# Nanobody designs against a Micrarchaeota HEPN domain protein

The target is a HEPN domain-containing protein from unclassified Candidatus Micrarchaeota.

Target sequence: MEKPDAGQASDWLRQAEADFIAAGHSALLGDFHVAVFSYQQAAEKALKAVLLAQGKNIKKTHDLNAIGRQTGLPKSMQDGARWLSNAYIQSRYGMVEDKIPAEAFTAKHSAKAAFAAEELITWCRKNIAKKK

Starting nanobody, numbered sequentially along the chain: QVQLVESGGGLVQVGGSLRLSCVVSGSIDGFYIMGWYRQAPGKRREMVADIISRLVTRYAGSVKGRFTISRDNAKKTSYLQMNNVKPEDTGVYYCRLIYDKEYWGQGTQVTVSS

Modelled complex:
């Protein structure tokens, strides 16, 4: 019985890490709503990579808490995952007092997203690397 | 009131090292972007390095591999470690913080001598 999911999980994580770096470039250039959206997507891919490494089915969802609970994500990281999931929605579809996301998001939002995503991806890397 | 105070500037010999610090004060959480800019006499202010987190940094091509930006969130401090300095590194170094808006420090002079 071959385990191709372990190799796929490593590749998914490598892609998530590359996406995380690209999100950071957007933030440093001042494209904060793009950065927030992209940070969530990177974290989502990393968590799904953990599911692949665990041999579990991946459901179509952007809810990082739902995915995180399946992976065994520590409760200490779940508030950040929840915030990032909500920020994803607001970065794509939100409107606050006549502001589109491109106008409403700030460096504060993108920095918070970066910290949350970095913590999540770091955890994911450690939990995939344990299979070596 | 958010304030930025740079320190660590001074005279350094070509090939030497210097560490700049920028302390953030005021009522602000830690979710901001920090950076270092510099201005040589007769030139425009230019980006040197930016940091959001340990893994998210950017460097000007002229300093990549020689300078390292870092931050200590507990001390609300950003650092610029300048190694193997060159005469072209001479200038006033400004700390920059982006949060709800852009904030600048007063600058610290770095002079590279032979």
């Amino acid at each position: 019985m071959e385990k191709p999911d372990a190799g796929q999980a490593s590749d998914w994580l490598r892609q998530a890490e590359a996406d995380f770096i690209a999100a950071g470039h957007s933030a440093l250039l001042g494209d904060f709503h793009v950065a927030v959206f992209s940070y969530q997507q990177a974290a989502e891919k990393a968590l799904k990579a953990v599911l692949l490494a665990q041999g579990k089915n991946i459901k179509k969802t952007h809810d990082l808490n739902a995915i995180g609970r399946q992976t065994g994500l520590p409760k200490s990281m779940q508030d950040g995952a929840r915030w990032l999931s909500n920020a994803y929605i607001q970065s794509r579809y939100g409107m606050v007092e006549d502001k589109i996301p491109a106008e409403a998001f700030t460096a504060k939002h993108s920095a918070k997203a970066a910290f949350a995503a970095e913590e999540l991806i770091t955890w994911c890397r450690k939990n995939i690397a344990k299979k070596k | 009131q958010v304030q930025l105070v740079e320190s660590g500037g001074g005279l350094v010999q070509v090939g030497g090292s210097l560490r700049l610090s920028c302390v953030v004060s005021g009522s602000i959480d830690g979710f901001y972007i920090m950076g270092w800019y510099r201005q040589a006499p007769g030139k425009r202010r230019e980006m040197v390095a930016d940091i959001i987190s340990r893994l998210v940094t950017r460097y000007a091509g002229s300093v990549k591999g020689r300078f390292t930006i870092s931050r200590d969130n507990a001390k609300k401090t950003s650092y610029l470690q300048m190694n193997n300095v060159k005469p072209e590194d001479t200038g006033v170094y400004y700390c920059r913080l982006i949060y709800d808006k852009e904030y600048w420090g007063q600058g610290t002079q770095v002079t590279v001598s032979s």

All structures and binding outcomes here are computed, and none has been measured.

## CDR2 and the helix around target L28

The first design is I52L+K101G. Binder I52, in CDR2, rests against target L28, while K101, in CDR3, has no lasting target contact. The pair is predicted to strengthen the interaction. L52 reaches target G24 as well as L28, and G101 still makes no steady contact. Leucine may fit better into the space over the target's glycine, although neither mutation is tested alone. Both enter the parent sequence.

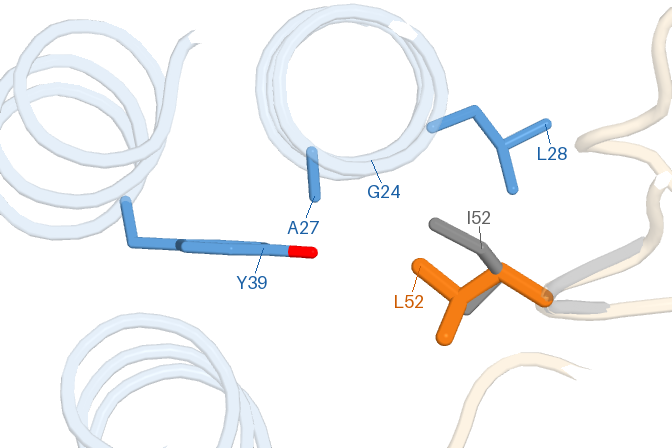
I52L beside target G24, A27, L28 and Y39, with the old side chain gray, the new one orange and target residues blue. In every panel, a dashed line is a polar contact in that particular model; only those that persist from model to model count as bonds in the text.

L55V+V56L swaps two CDR2 side chains: L55 lies against target I21, and V56 against I21, G24, H25 and L28. This variant is predicted to bind far worse than the parent sequence. It cannot be placed reliably on the target, so its contacts are unknown. Both residues remain hydrophobic, which suggests that shape matters at one or both positions.

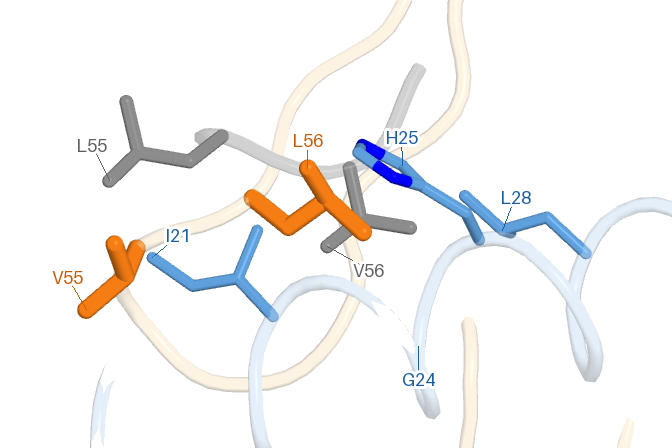
L55V+V56L with target I21, G24, H25 and L28.

## CDR1, CDR2 and the helix around target F115

G30I adds a side chain to a CDR1 glycine with no steady target contact. Applied to this parent sequence, it is predicted to be about neutral. I30 meets target F115, but neighbouring binder F31 trades target F20, A114 and E118 for K112. The gains and losses may cancel, and the mutation is not kept.

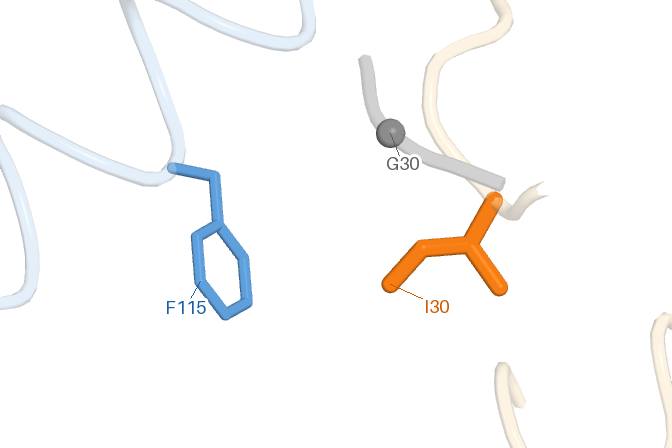
G30I next to target F115.

In S53T+I98L, CDR2's S53 starts without a stable contact, and CDR3's I98 only grazes target A107. As far as predicted binding goes, the pair is beneficial. T53 brushes target F20, A114, F115 and E118, and L98 brushes F32 and A107. Binder D29 gains a salt bridge to target K108, and binder I33 picks up A27, while F31 shifts as in the previous design. A better overall seating may explain the gain, with neither mutation isolated. Both join the parent sequence.

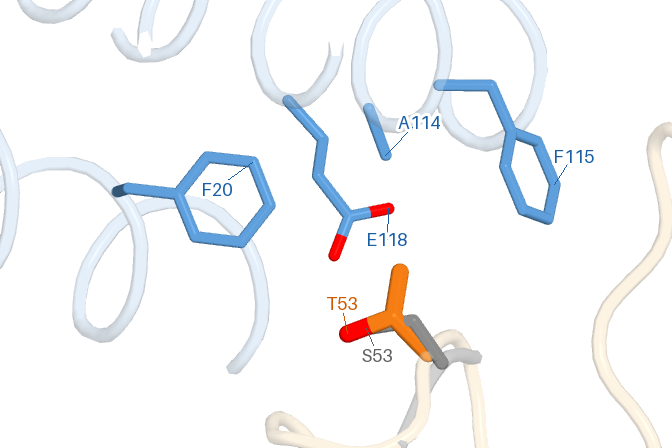
S53T among target F20, A114, F115 and E118.

T57H changes a CDR2 residue that lightly touches target H25 and L28. The modelled complex holds together about as tightly as that of the parent sequence. H57 makes the same faint contacts, and binder V56 loses target I21. Position 57 seems peripheral enough to accept a ring, but threonine stays.

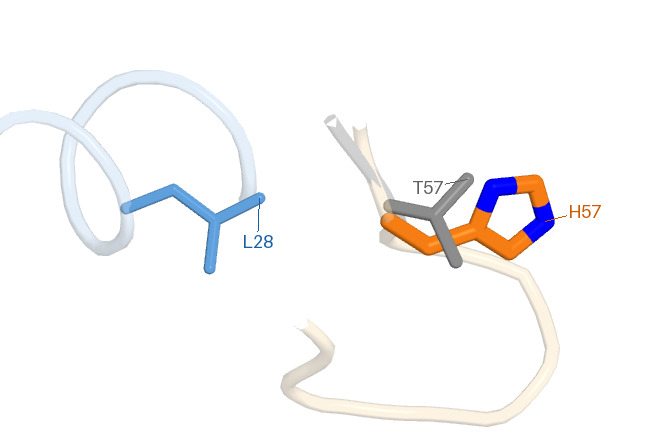
T57H near target L28.

## CDR1 side chains facing target A107 and A111

I33Y+T53I enlarges two residues. CDR1's I33 sits against target A27, L28 and A107, and T53 skims F20, A114, F115 and E118. The pair greatly weakens the predicted interaction. Yet Y33 adds packing with target F32 and A111 and hydrogen bonds to S110 and the A27 backbone, while I53 presses on F20, F115 and E118. Elsewhere, binder D50, L52 and V56 lose target L28, Y39 and I21, respectively. The added bulk may lever CDR2 out of position, outweighing the new contacts.

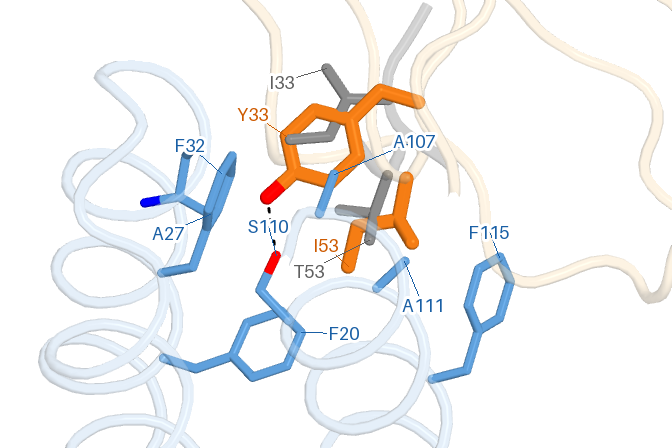
I33Y+T53I with target F20, A27, F32, A107, S110, A111 and F115.

F31Y+I33L alters F31, which lies across target A111, K112 and F115, along with I33, the partner of A27, L28 and A107. The variant is predicted to bind the target less well. Y31 keeps the same partners, but L33 retains only L28, and a new hydrogen bond from binder T53 to target E118 does not compensate. Poorer packing at 33 is a plausible cause, though the tyrosine may contribute.

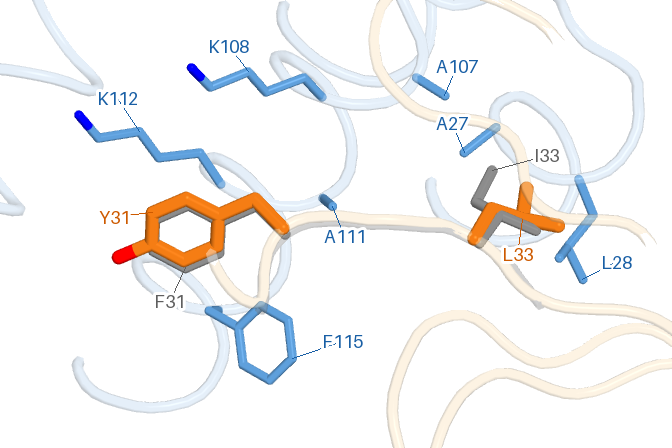
F31Y+I33L with target A27, L28, A107, K108, A111, K112 and F115.

F31Y+L55G changes the same ring over target A111, K112 and F115 and removes the CDR2 side chain touching I21. Applied to this binder, the pair is predicted to be highly detrimental. No dependable binding pose emerges. Since the previous design holds a pose with Y31, suspicion falls on L55G, which removes hydrophobic surface and may loosen the loop.

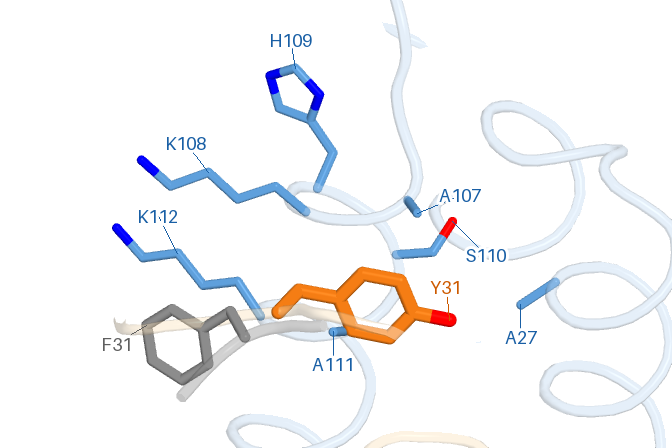
F31Y laid onto the parent pose, near target A27 and the stretch from A107 to K112.

## The base of CDR2

I51R puts a charge in place of an isoleucine that only brushes target L28. For predicted binding, the mutation is detrimental. R51 brushes L28 too, so the contacts do not explain the loss. This position usually points into a nanobody's core, where arginine could disturb the support for CDR2.

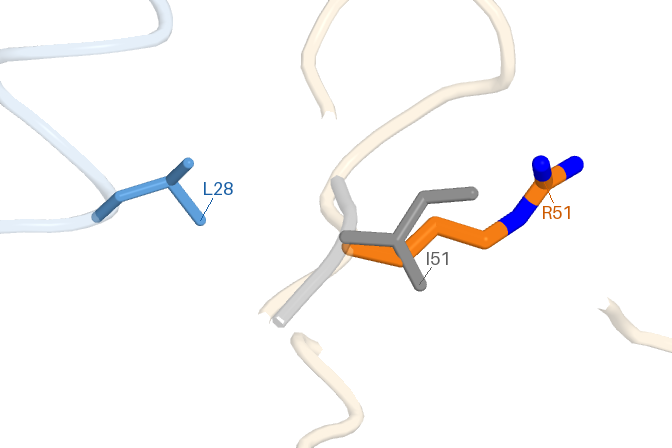
I51R near target L28.

Y32M+I51K replaces two residues with only glancing contacts, Y32 with target A111 and I51 with L28. The complex is predicted to be much weaker than that of the parent sequence. M32 still grazes A111, while K51 has no steady contact. Binder R54 gains a salt bridge to target E118, but L52 loses target Y39, V56 loses I21, and R58 loses its hydrogen bond to the L28 backbone. This again fits a charge at 51 unsettling CDR2, though Y32M may share the blame.

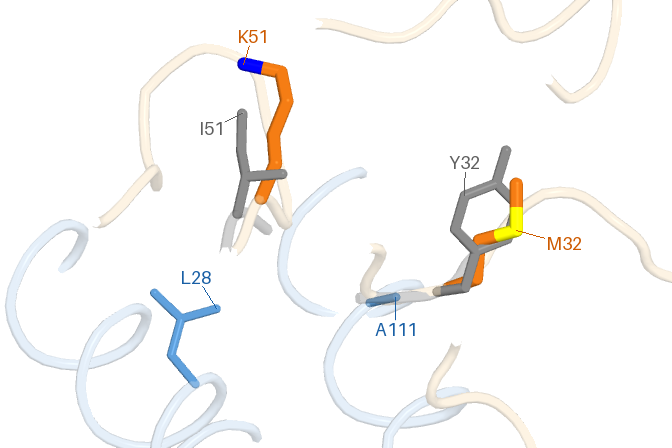
Y32M+I51K with target L28 and A111.

## CDR1 around target K108 and F115

G30I returns, now on a parent sequence containing S53T+I98L, where G30 just reaches target F115. Here it strengthens the predicted interaction. I30 rests on the F115 ring, and binder L52 gains contact with target G24. Since the same mutation is neutral earlier, its value seems to depend on context. Perhaps F31 has already shifted, so the new hydrophobic contact now costs little. G30I enters the parent sequence.

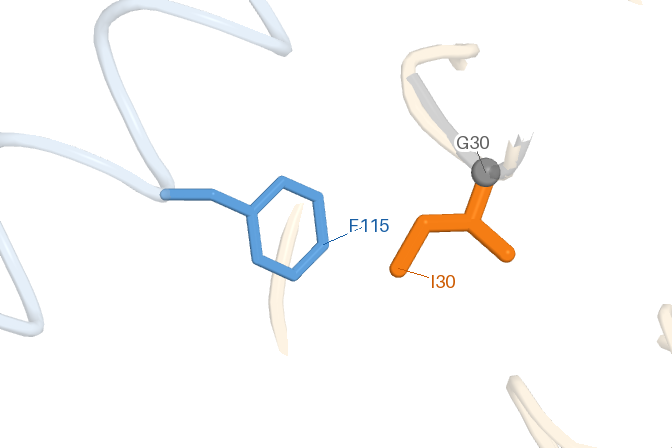
G30I next to target F115.

D29E lengthens a CDR1 aspartate that now only grazes target K108. The variant is expected to bind worse than the parent sequence. E29 has no steady target contact despite keeping the charge. The shorter side chain may suit the loop's geometry better, though so faint a contact explains little.

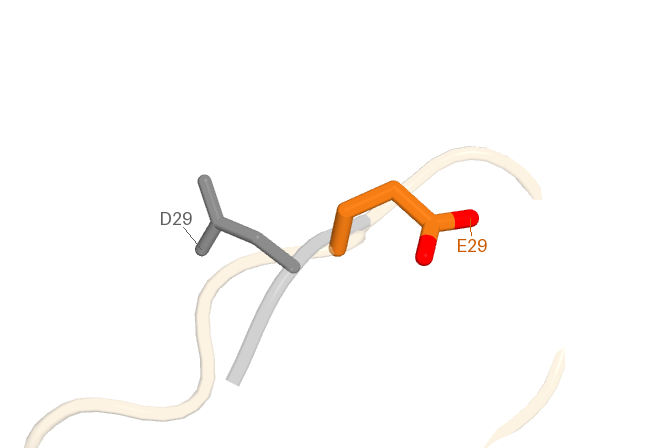
D29E, with no target residue close enough to be drawn.

F31A+T57S trims F31, which covers target A111, K112 and F115, and T57, which skims H25 and L28. The pair is predicted to be severely detrimental to binding. A31 keeps A111 and K112 but cannot reach F115, while S57 retains the light contacts of threonine. With position 57 already tolerating histidine, the missing aromatic ring at 31 is the likelier cause.

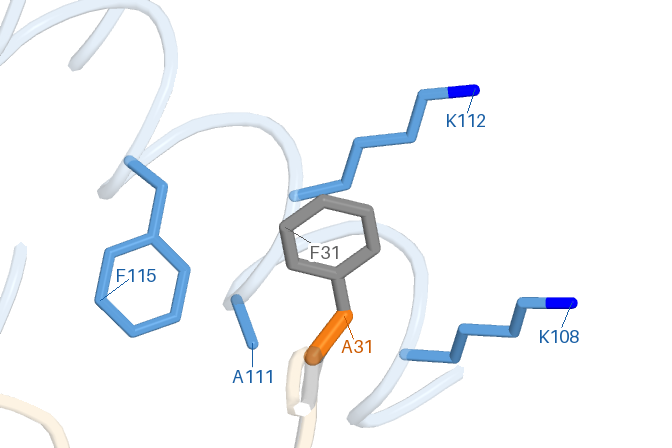
F31A with target K108, A111, K112 and F115.

## Charged residues around target L28

R54P+R58K changes two CDR2 arginines. R54 lightly touches target E118, while R58 lies against L28 and hydrogen-bonds to its backbone. As far as modelled binding goes, the pair is detrimental. P54 has no steady contact, and K58 only brushes L28 and L29, without the hydrogen bond. Lysine apparently cannot reproduce arginine's grip, and proline may also distort the loop, as binder L52 and V56 lose target G24 and I21.

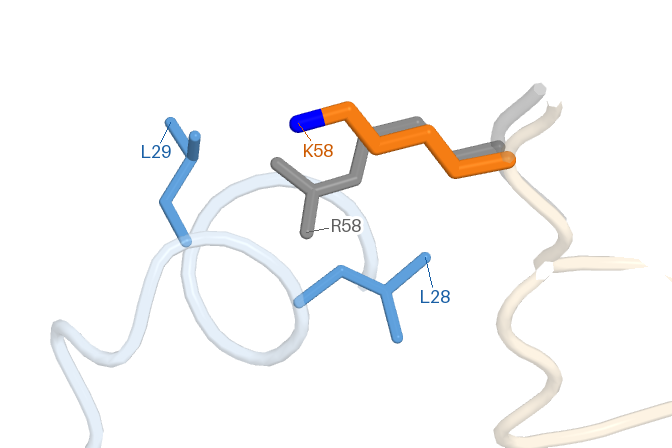
R58K beside target L28 and L29.

D29Q+D50N neutralizes two aspartates: D29 grazes target K108, and D50, in CDR2, sits against L28. The complex is expected to hold less tightly than that of the parent sequence. Q29 still grazes K108, but N50 only skims L28. Binder R58 leaves L28 for L29, losing its hydrogen bond, and binder Y99 loses a backbone hydrogen bond to target A107. D50's charge may help position R58, although this design cannot separate the two mutations.

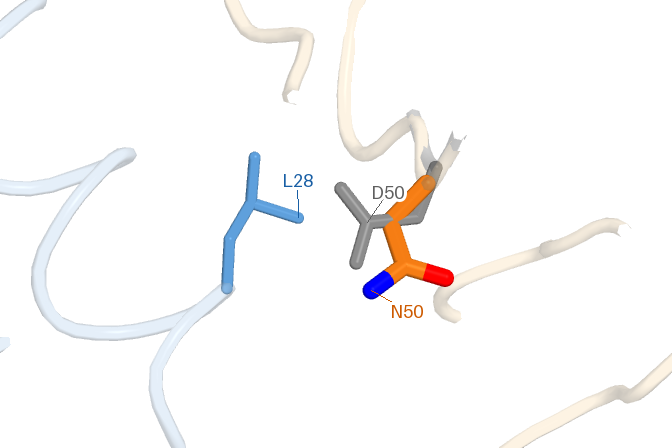
D50N beside target L28.

## The resulting interface

The best design carries G30I+I52L+S53T+I98L+K101G. It is predicted to bind far better than the starting nanobody, and its interface is modelled with confidence.

Best sequence: QVQLVESGGGLVQVGGSLRLSCVVSGSIDIFYIMGWYRQAPGKRREMVADILTRLVTRYAGSVKGRFTISRDNAKKTSYLQMNNVKPEDTGVYYCRLLYDGEYWGQGTQVTVSS

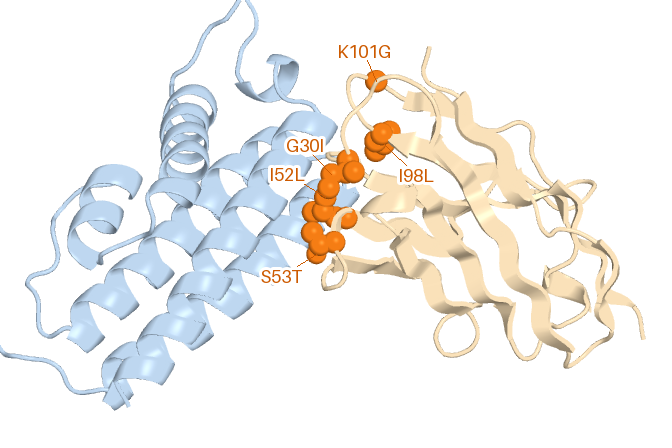
The whole complex, with the target pale blue, the binder pale orange and side chains that differ from the start as orange spheres.

The predictions favor closely fitted hydrophobic side chains against two target helices. In CDR1, they favor an aromatic F31 across target A111, K112 and F115, with I30 also on F115 and the branched I33 against A27, L28 and A107. In CDR2, they favor L52 among target G24, Y39, A111 and A114, and the compact V56 against I21, G24 and L28.

Polar contacts complete the modelled interface. Binder R58 hydrogen-bonds to the target L28 backbone, D50 lies against that same leucine, and CDR3's Y99 makes backbone hydrogen bonds with target T106, A107 and K108.

The predictions argue against a positive charge at binder position 51 and against lengthening D29. With less certainty, because these mutations come in pairs, they also disfavor shrinking F31 or L55, enlarging 33 and 53 together, and replacing D50 or R58 even with similar residues. Extra contacts seem to help only when the existing packing stays in place.